Tuning a minibinder against a Mycolicibacterium ANTAR domain protein

The target, an ANTAR domain-containing protein from Mycolicibacterium: MFSWFVYFWVMLQARDDIRGEDRAADRDFQDQLSEAVQAVSNHRAVIEQAKGMLMLLHDLDADAAFELLRWRSQDRNVKLRVLAEQVVAEFRRLSAAAPLPREVYDRCFMNAHERSGDASA

The starting design, a 72-residue minibinder: DDIDERIFAALYDFVEKNIPKDNRRARSKAYRLVEELRDEYRRNGSVSVSELRRVVLKLLKILLDSDGDFSQ

Predicted complex (target, then binder):
């Protein structure tokens, strides 16, 4: 998506009809575009968060985690982003109430940069 | 003229790659928006930068509203 906007922007700049007052309109367009792209990015980010949680919880790859979310979204007739927000919020609540076994994950996270060969893989 | 054809190709490419393929209502709405702009281009020989900007923002709104929508 980001590279498409750069490409499209370059093509618009190649048009000869941008002048004077068009600079103000162009800045307004850039602001609106940036806001819209940010909104899309933010909405998709929560879906990726829910995917990550499902990947860990159910030992799924990213595609399978996404399909699980889509299946559940369709089953409940709820937009995917709304479902993902609920999943993230609920899993965070459950983690606070009944903590996962953190010690192994904490050690892996804290030592990731120190493992021989892992930086080169 | 050549740049305008590339602009339309990019608009169609945006819809094809970004609007969910399983949301037929959103894809139809997006393609209609681009087709209406192309029809204006064919009638007038040009389309203003203002109209191109408006169409891009409307496509992004369709994308935002359709993301995760699985309506039949």
């Amino acid at each position: 998506m980001f590279s498409w906007f750069v490409y499209f922007w370059v093509m618009l700049q190649a048009r000869d009809d941008i002048r004077g007052e068009d600079r103000a309109a162009d800045r307004d367009f850039q602001d609106q575009l940036s806001e819209a792209v940010q909104a899309v990015s933010n909405h998709r980010a929560v879906i990726e968060q829910a995917k990550g949680m499902l990947m860990l919880l159910h030992d799924l790859d990213a595609d399978a985690a996404f399909e699980l979310l889509r299946w559940r979204s369709q089953d409940r007739n709820v937009k995917l982003r709304v479902l993902a927000e609920q999943v993230v919020a609920e899993f965070r609540r459950l983690s606070a109430a009944a903590p996962l076994p953190r010690e192994v994950y904490d050690r892996c996270f804290m030592n990731a940069h120190e493992r021989s060969g892992d930086a080169s893989a | 003229d050549d740049i305008d054809e590339r602009i339309f190709a990019a608009l169609y490419d945006f819809v094809e790659k970004n609007i969910p393929k399983d949301n037929r209502r959103a894809r139809s709405k997006a393609y209609r928006l681009v087709e209406e702009l192309r029809d204006e281009y064919r009638r007038n020989g040009s389309v203003s930068v203002s109209e191109l900007r408006r169409v891009v923002l409307k496509l992004l709104k369709i994308l935002l509203d359709s993301d995760g929508d699985f309506s039949q």

The site is largely helical and hydrophobic. The binder's first helix lies along the target's Trp4, Phe5, Tyr7, Phe8 and Met11, while its third helix reaches across Phe29, Leu33, Ala36 and Val40. Around the edges, the target's Arg15, Asp26, Arg44 and Arg70 form salt bridges with the binder. All structures here come from a model, and all outcomes are predicted from those structures rather than measured. Each trial mutates the best design so far, called the parent.

Trial 1 changes Asp4 to Ile and Phe14 to Tyr, and the mutant looks like a step backward in the prediction. In the parent, these first-helix residues form a salt bridge with the target's Arg15 and rest against its Trp4 and Phe5, respectively. The mutant cannot be placed reliably, so the lost charge and the added hydroxyl are both only suspects.

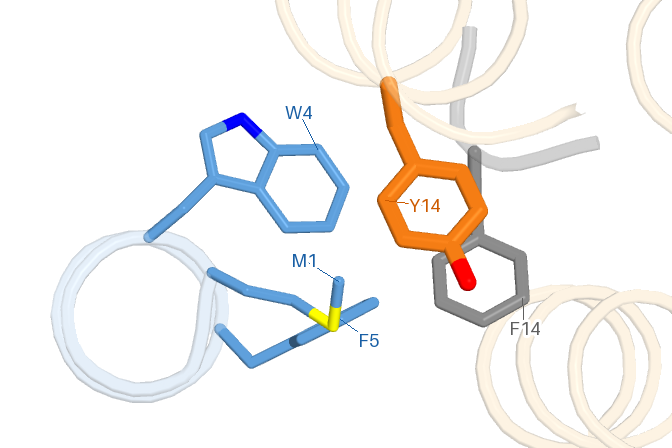
Phe14 to Tyr beside the target's Met1, Trp4 and Phe5, with the old side chain gray, the new one orange and target residues blue. These views use one predicted model apiece and draw its polar contacts as dashes; the text follows the consensus of the predictions, so the two can differ.

Trial 2 combines Ala10 to Leu, Phe14 to Trp and Val47 to Asp, and this binder is predicted to engage the target less tightly than the parent. Ala10 and Phe14 normally flank the target's Trp4, and the backbone of loop residue Val47 hydrogen bonds to its Arg15. Crowding around Trp4 is plausible, but the model finds no trustworthy arrangement to inspect.

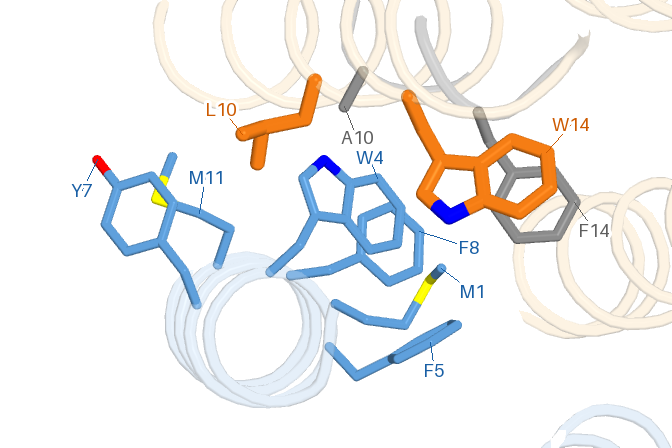
Ala10 to Leu and Phe14 to Trp near the target's Trp4, Phe5, Tyr7 and Phe8.

Trial 3 changes Asn18 to Phe, and predicted contact with the target strengthens. The asparagine, late in the first helix, only grazes the target's Met1 and Arg44, whereas the phenylalanine settles against Met1 and Trp4. A nonpolar ring probably covers this greasy surface better than a small amide can. This mutant becomes the parent.

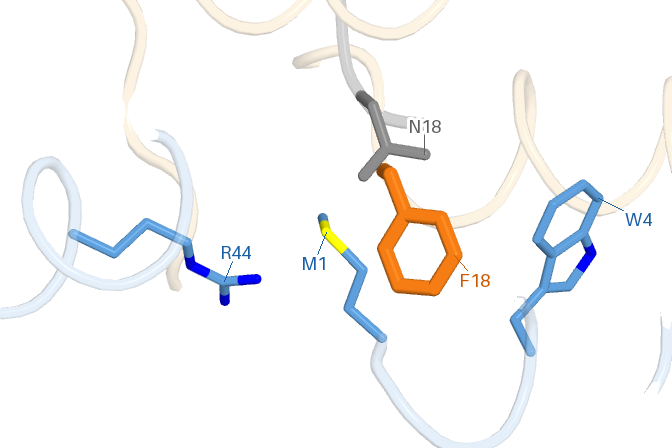
Asn18 to Phe with the target's Met1, Trp4 and Arg44.

Trial 4 changes Ala10 to Met, which looks like a wash in the model. The methionine keeps the backbone hydrogen bond to the target's Trp4 and the contacts with Trp4 and Tyr7, and also reaches Phe8. An extra contact need not bring a benefit, and the parent stays.

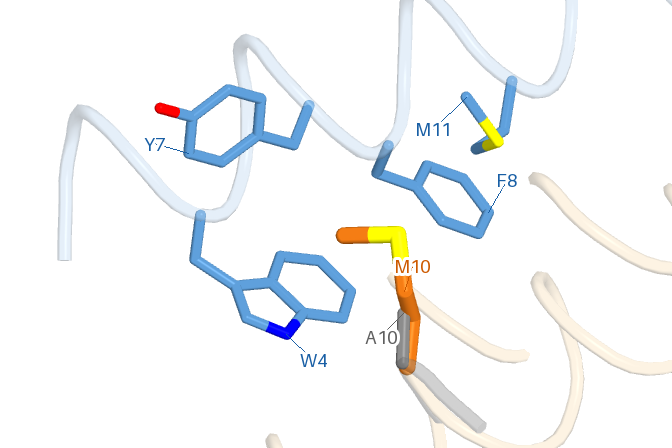
Ala10 to Met among the target's Trp4, Tyr7, Phe8 and Met11.

Trial 5 changes Leu11 to Val, and the binder is expected to hold the target less tightly. From the middle of the first helix, leucine presses against the target's Phe8, while valine merely brushes Phe8 and Trp4. The shorter side chain apparently cannot span the gap.

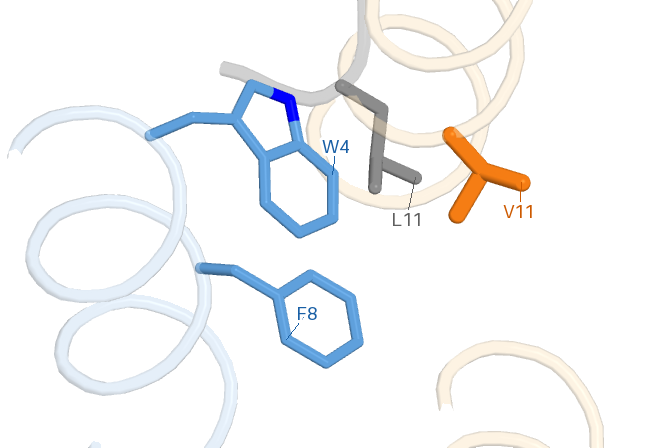
Leu11 to Val facing the target's Trp4 and Phe8.

In trial 6, with Leu57 to Arg, Leu63 to Met and Phe70 to Ala, contact should weaken. On the third helix, Arg57 hydrogen bonds to the target's Gln32 but gives up leucine's contact with Phe29, while Met63 keeps the old neighbors, Met1 and Val40. In the binder's tail, residue 70 leaves the target's Arg44 for Ser73 and Gln74. Lost nonpolar cover may be the cost, though no single mutation can be blamed.

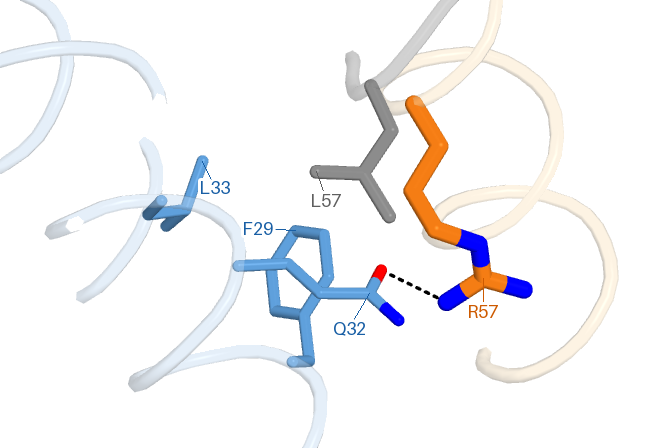
Leu57 to Arg by the target's Phe29, Gln32 and Leu33.

Trial 7 pairs Phe18 to Leu with Leu57 to Met, and the computed result is a setback. Met57 touches the target's Phe29 and Gln32 just as leucine does, but Leu18 keeps only Met1 and loses Trp4. That suggests the ring at 18 matters, although the two mutations are not separated.

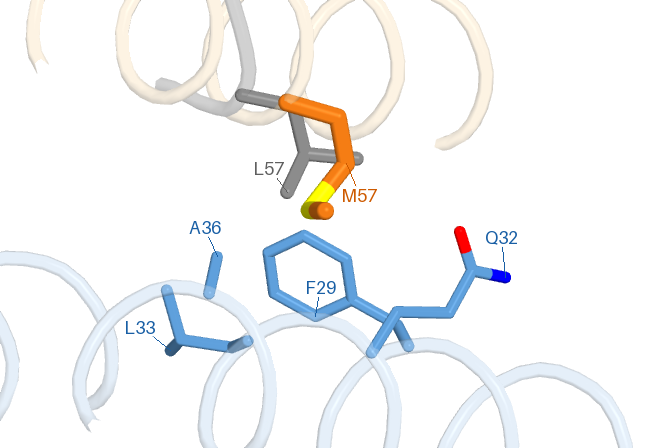
Leu57 to Met with the target's Phe29, Gln32, Leu33 and Ala36.

Trial 8 changes Ile3 to Met, and the modelled binder engages less tightly than the parent. At the start of the first helix, isoleucine lies against the target's Ala14 and Arg15, and methionine trades both for Met11. The binder's Ala10 also loses Tyr7 and its Val49 loses Ile18, so the unbranched chain may seat this region less well.

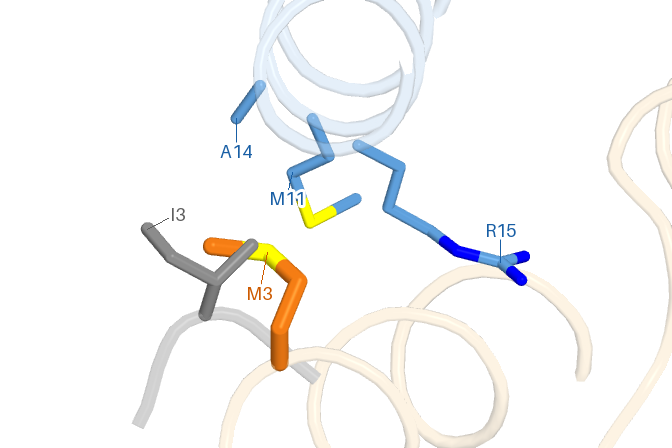
Ile3 to Met near the target's Met11, Ala14 and Arg15.

When trial 9 applies Phe14 to Leu, Leu57 to Pro and Leu63 to Ile, predicted binding weakens sharply. The parent's residues cover the target's Trp4 and Phe5, Phe29 and Gln32, and Met1 and Val40, respectively, and the mutant yields no dependable complex. Proline lacks the backbone NH that a helix needs, so it is a natural suspect within the third helix, but an unproven one.

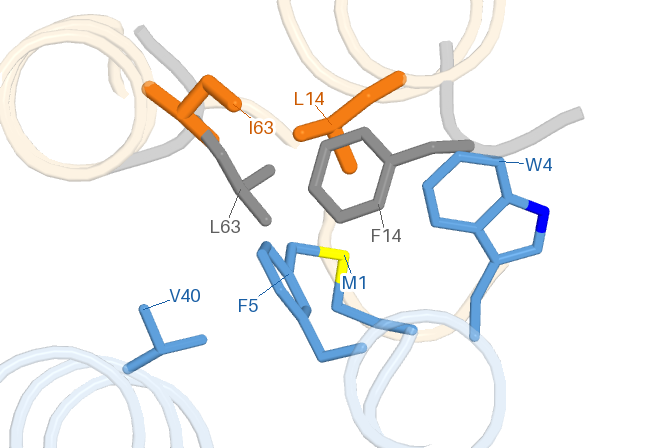
Phe14 to Leu and Leu63 to Ile with the target's Met1, Trp4, Phe5 and Val40.

Trial 10 changes Val56 to Leu and Asp69 to Glu, and the prediction is a step down. Leu56, on the third helix, adds the target's Trp4 and Phe29 to valine's contact with Phe8. In the tail, Glu69 stays against the target's Phe66 and is no longer close to its like-charged Asp63. Both changes sound helpful, so these contacts do not explain the loss.

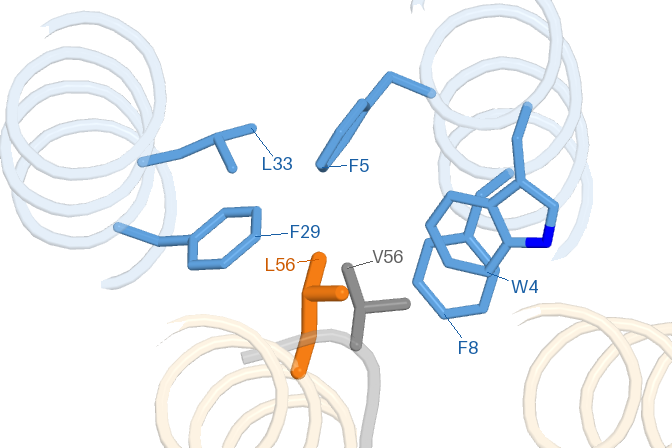
Val56 to Leu among the target's Trp4, Phe5, Phe8 and Phe29.

Trial 11 combines Ile3 to Leu, Ile19 to Val and Leu64 to Ala, and this binder is predicted to engage more tightly. Leu3 reaches the target's Met11 without releasing Ala14 or Arg15, while loop residue 19 has no lasting target contact either way. Ala64 gives up leucine's contacts with the target's Ala39 and Val40 but gains a backbone hydrogen bond to His43, and the binder's Leu60 now reaches Val37. A smaller residue may let the end of the third helix sit closer, though the credit belongs to the set. All three mutations pass into the new parent.

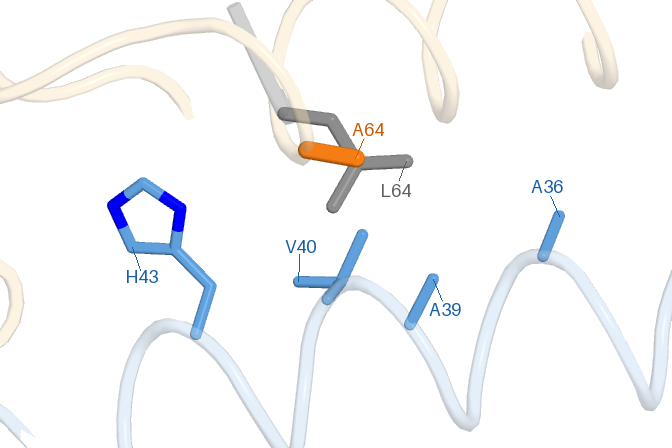
Leu64 to Ala beside the target's Ala36, Ala39, Val40 and His43.

In trial 12, with Leu63 to Gln, contact should weaken greatly. Leucine rests on the target's Val40, whereas glutamine touches Met1 instead, and the binder's Ser66 loses its backbone hydrogen bond to His43. A polar amide is a poor partner for valine, and losing this anchor probably unsettles the nearby tail.

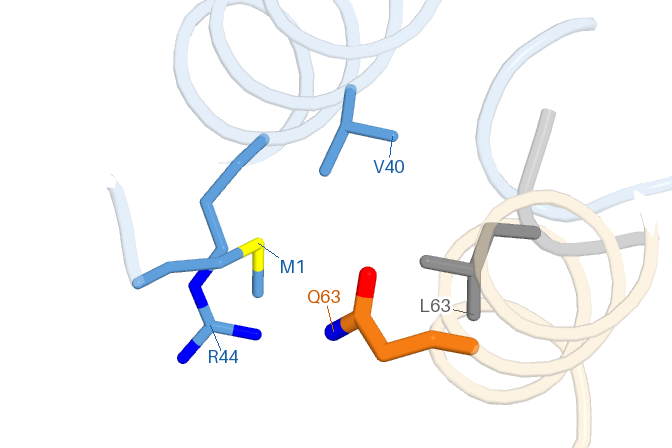
Leu63 to Gln with the target's Met1, Val40 and Arg44.

Trial 13 applies Ala10 to Met to the current parent, and the prediction shows little change. Alanine here touches only the target's Trp4, and methionine adds Tyr7, Phe8 and Met11. The position seems to have room for a longer chain without needing one, and alanine stays.

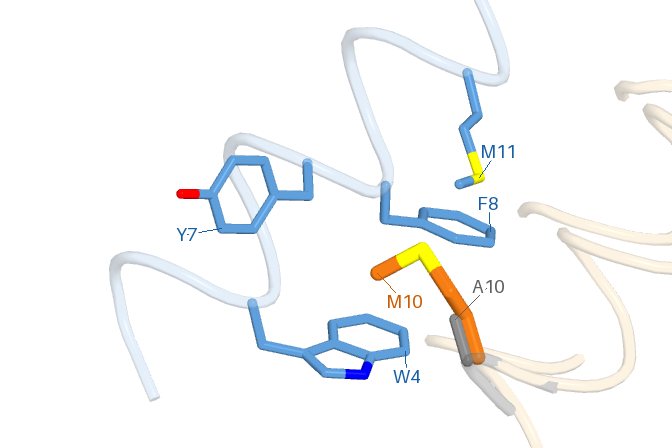
Ala10 to Met set against the target's Trp4, Tyr7, Phe8 and Met11.

Trial 14 changes Lys17 to Glu, and the binder is expected to engage about as tightly as the parent. Neither side chain at this first-helix position stays in touch with the target, which probably explains why reversing the charge matters so little. The mutation is not kept.

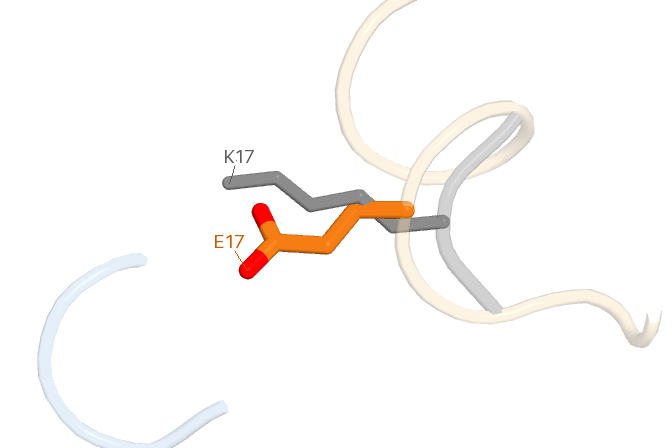
Lys17 to Glu, with no target residue near enough to be drawn.

When trial 15 joins Ala10 to Met, Lys17 to Glu and Phe70 to Pro, modelled binding weakens. Met10 again spreads over the target's aromatic rings, and Glu17 stays clear. Phe70 lies on the target's His43, Arg44 and Ile47, but Pro70 moves to Val78 and Lys79, and the binder's Ser66 and Asp67 lose hydrogen bonds to His43 and Leu80. The first two mutations are neutral alone, so the displaced tail is a likely cause, perhaps peculiar to this combination.

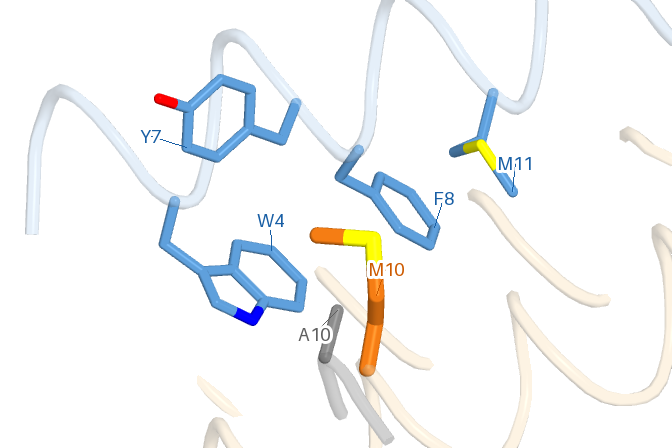
Ala10 to Met alongside the target's Trp4, Tyr7, Phe8 and Met11.

Trial 16 pairs Asn23 to Asp with Phe70 to Pro, and the mutant looks like an improvement in the model. Loop residue 23 makes no persistent target contact before or after. This time Pro70 stays on the target's Arg44 and Ile47, and the binder's Leu60 and Ala64 gain contact with Val40. Proline may stiffen the tail usefully, but given trial 15, its effect appears to depend on context, and Asp23 may contribute indirectly. Both mutations are carried forward.

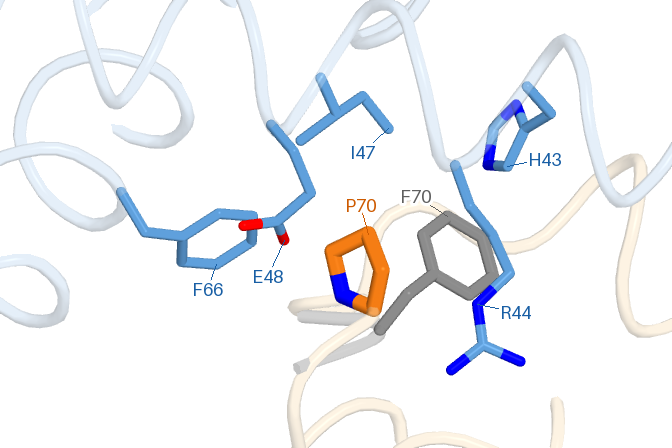
Phe70 to Pro near the target's His43, Arg44, Ile47 and Glu48.

Trial 17 changes Ser66 to Asp, and the binder is predicted to engage far less tightly. Aspartate still touches the target's His43 but loses serine's backbone hydrogen bond to it, and the binder's Asp69 loses a salt bridge to Lys51. A larger, charged residue in an already acidic tail may push the backbone out of position.

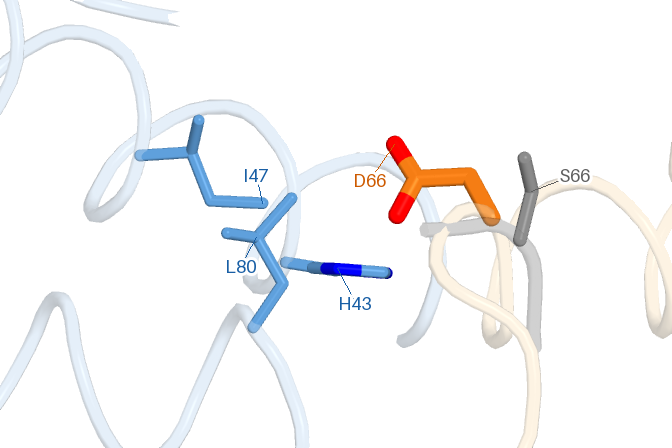
Ser66 to Asp with the target's His43, Ile47 and Leu80.

In trial 18, with Leu3 to Val, Pro70 to Met and Ser71 to Pro, the interface should weaken. Val3 keeps the target's Ala14 but loses Met11 and Arg15, and Met70 keeps Arg44 but loses Ile47. Residue 71 goes from skimming the target's Glu48 and Lys51 to no stable contact. Both ends of the binder lose coverage, and either could account for the decline.

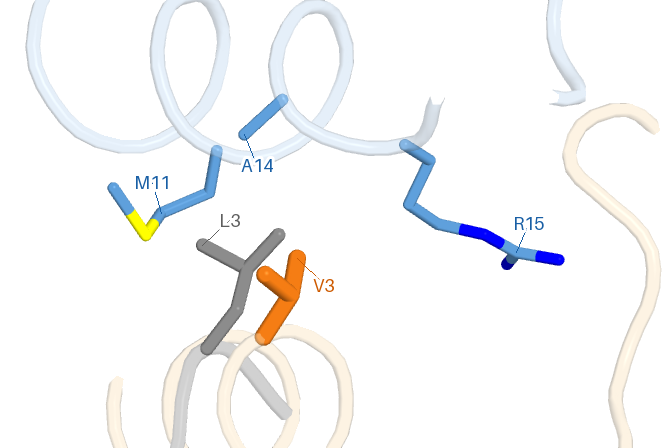
Leu3 to Val facing the target's Met11, Ala14 and Arg15.

Trial 19 changes Val56 to Met and Pro70 to Tyr, and the prediction is a step backward. Met56 touches the target's Trp4 and Phe5 as well as Phe8, but the binder's Leu11, Leu60 and Ala64 lose Trp4, Val40 and Ala39, respectively. Tyr70 keeps Arg44 and loses Ile47. Extra bulk at 56 may wedge the partners apart, which would also fit trial 10, though neither trial isolates it.

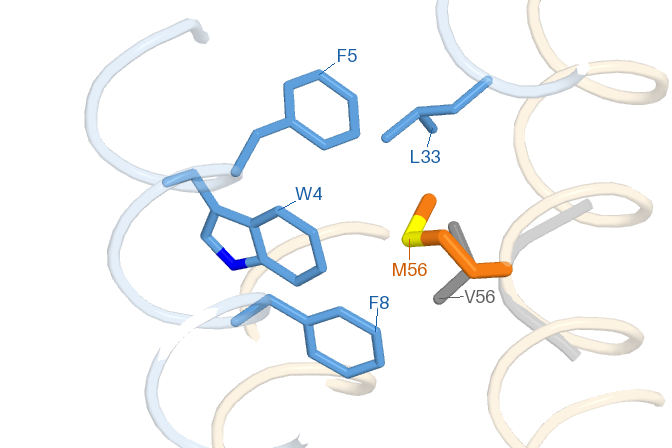
Val56 to Met among the target's Trp4, Phe5, Phe8 and Leu33.

The best design is that of trial 16, predicted to bind far better than the start and with a confidently modelled interface. It carries Ile3 to Leu, Asn18 to Phe, Ile19 to Val, Asn23 to Asp, Leu64 to Ala and Phe70 to Pro.

Its sequence is: DDLDERIFAALYDFVEKFVPKDDRRARSKAYRLVEELRDEYRRNGSVSVSELRRVVLKLLKILADSDGDPSQ

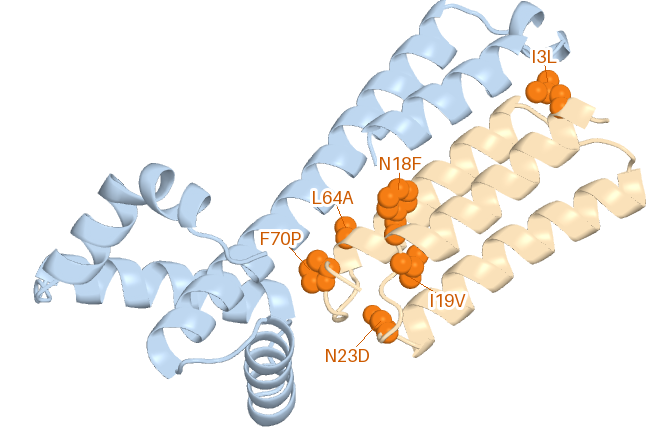
The whole final complex, with the target pale blue, the binder pale orange and side chains that differ from the start as orange spheres.

The predictions favor a binder that covers the target's Met1, Trp4, Phe5 and Phe8 with well-fitted nonpolar side chains: leucine at binder position 11, phenylalanine at 14 and 18, and a compact valine at 56. Leucine at 3 spans the target's Met11, Ala14 and Arg15, and leucines at 57, 60 and 63 cover the stretch from Phe29 to Val40. At the rim, the favored design keeps the binder's Asp4 paired with the target's Arg15, and its Arg53 with Glu21 and Asp26. Small residues at 64 and 66 let the backbone hydrogen bond to the target's His43, and proline at 70 suits Arg44 and Ile47 in some contexts.

The clearest things to avoid, by these predictions, are glutamine at 63, aspartate at 66, valine at 11 and methionine at 3. Proline within the third helix and extra bulk at 56 are suspect, though only seen in combinations. Methionine at 10 and charge reversal at 17 are tolerated singly but bring no predicted gain.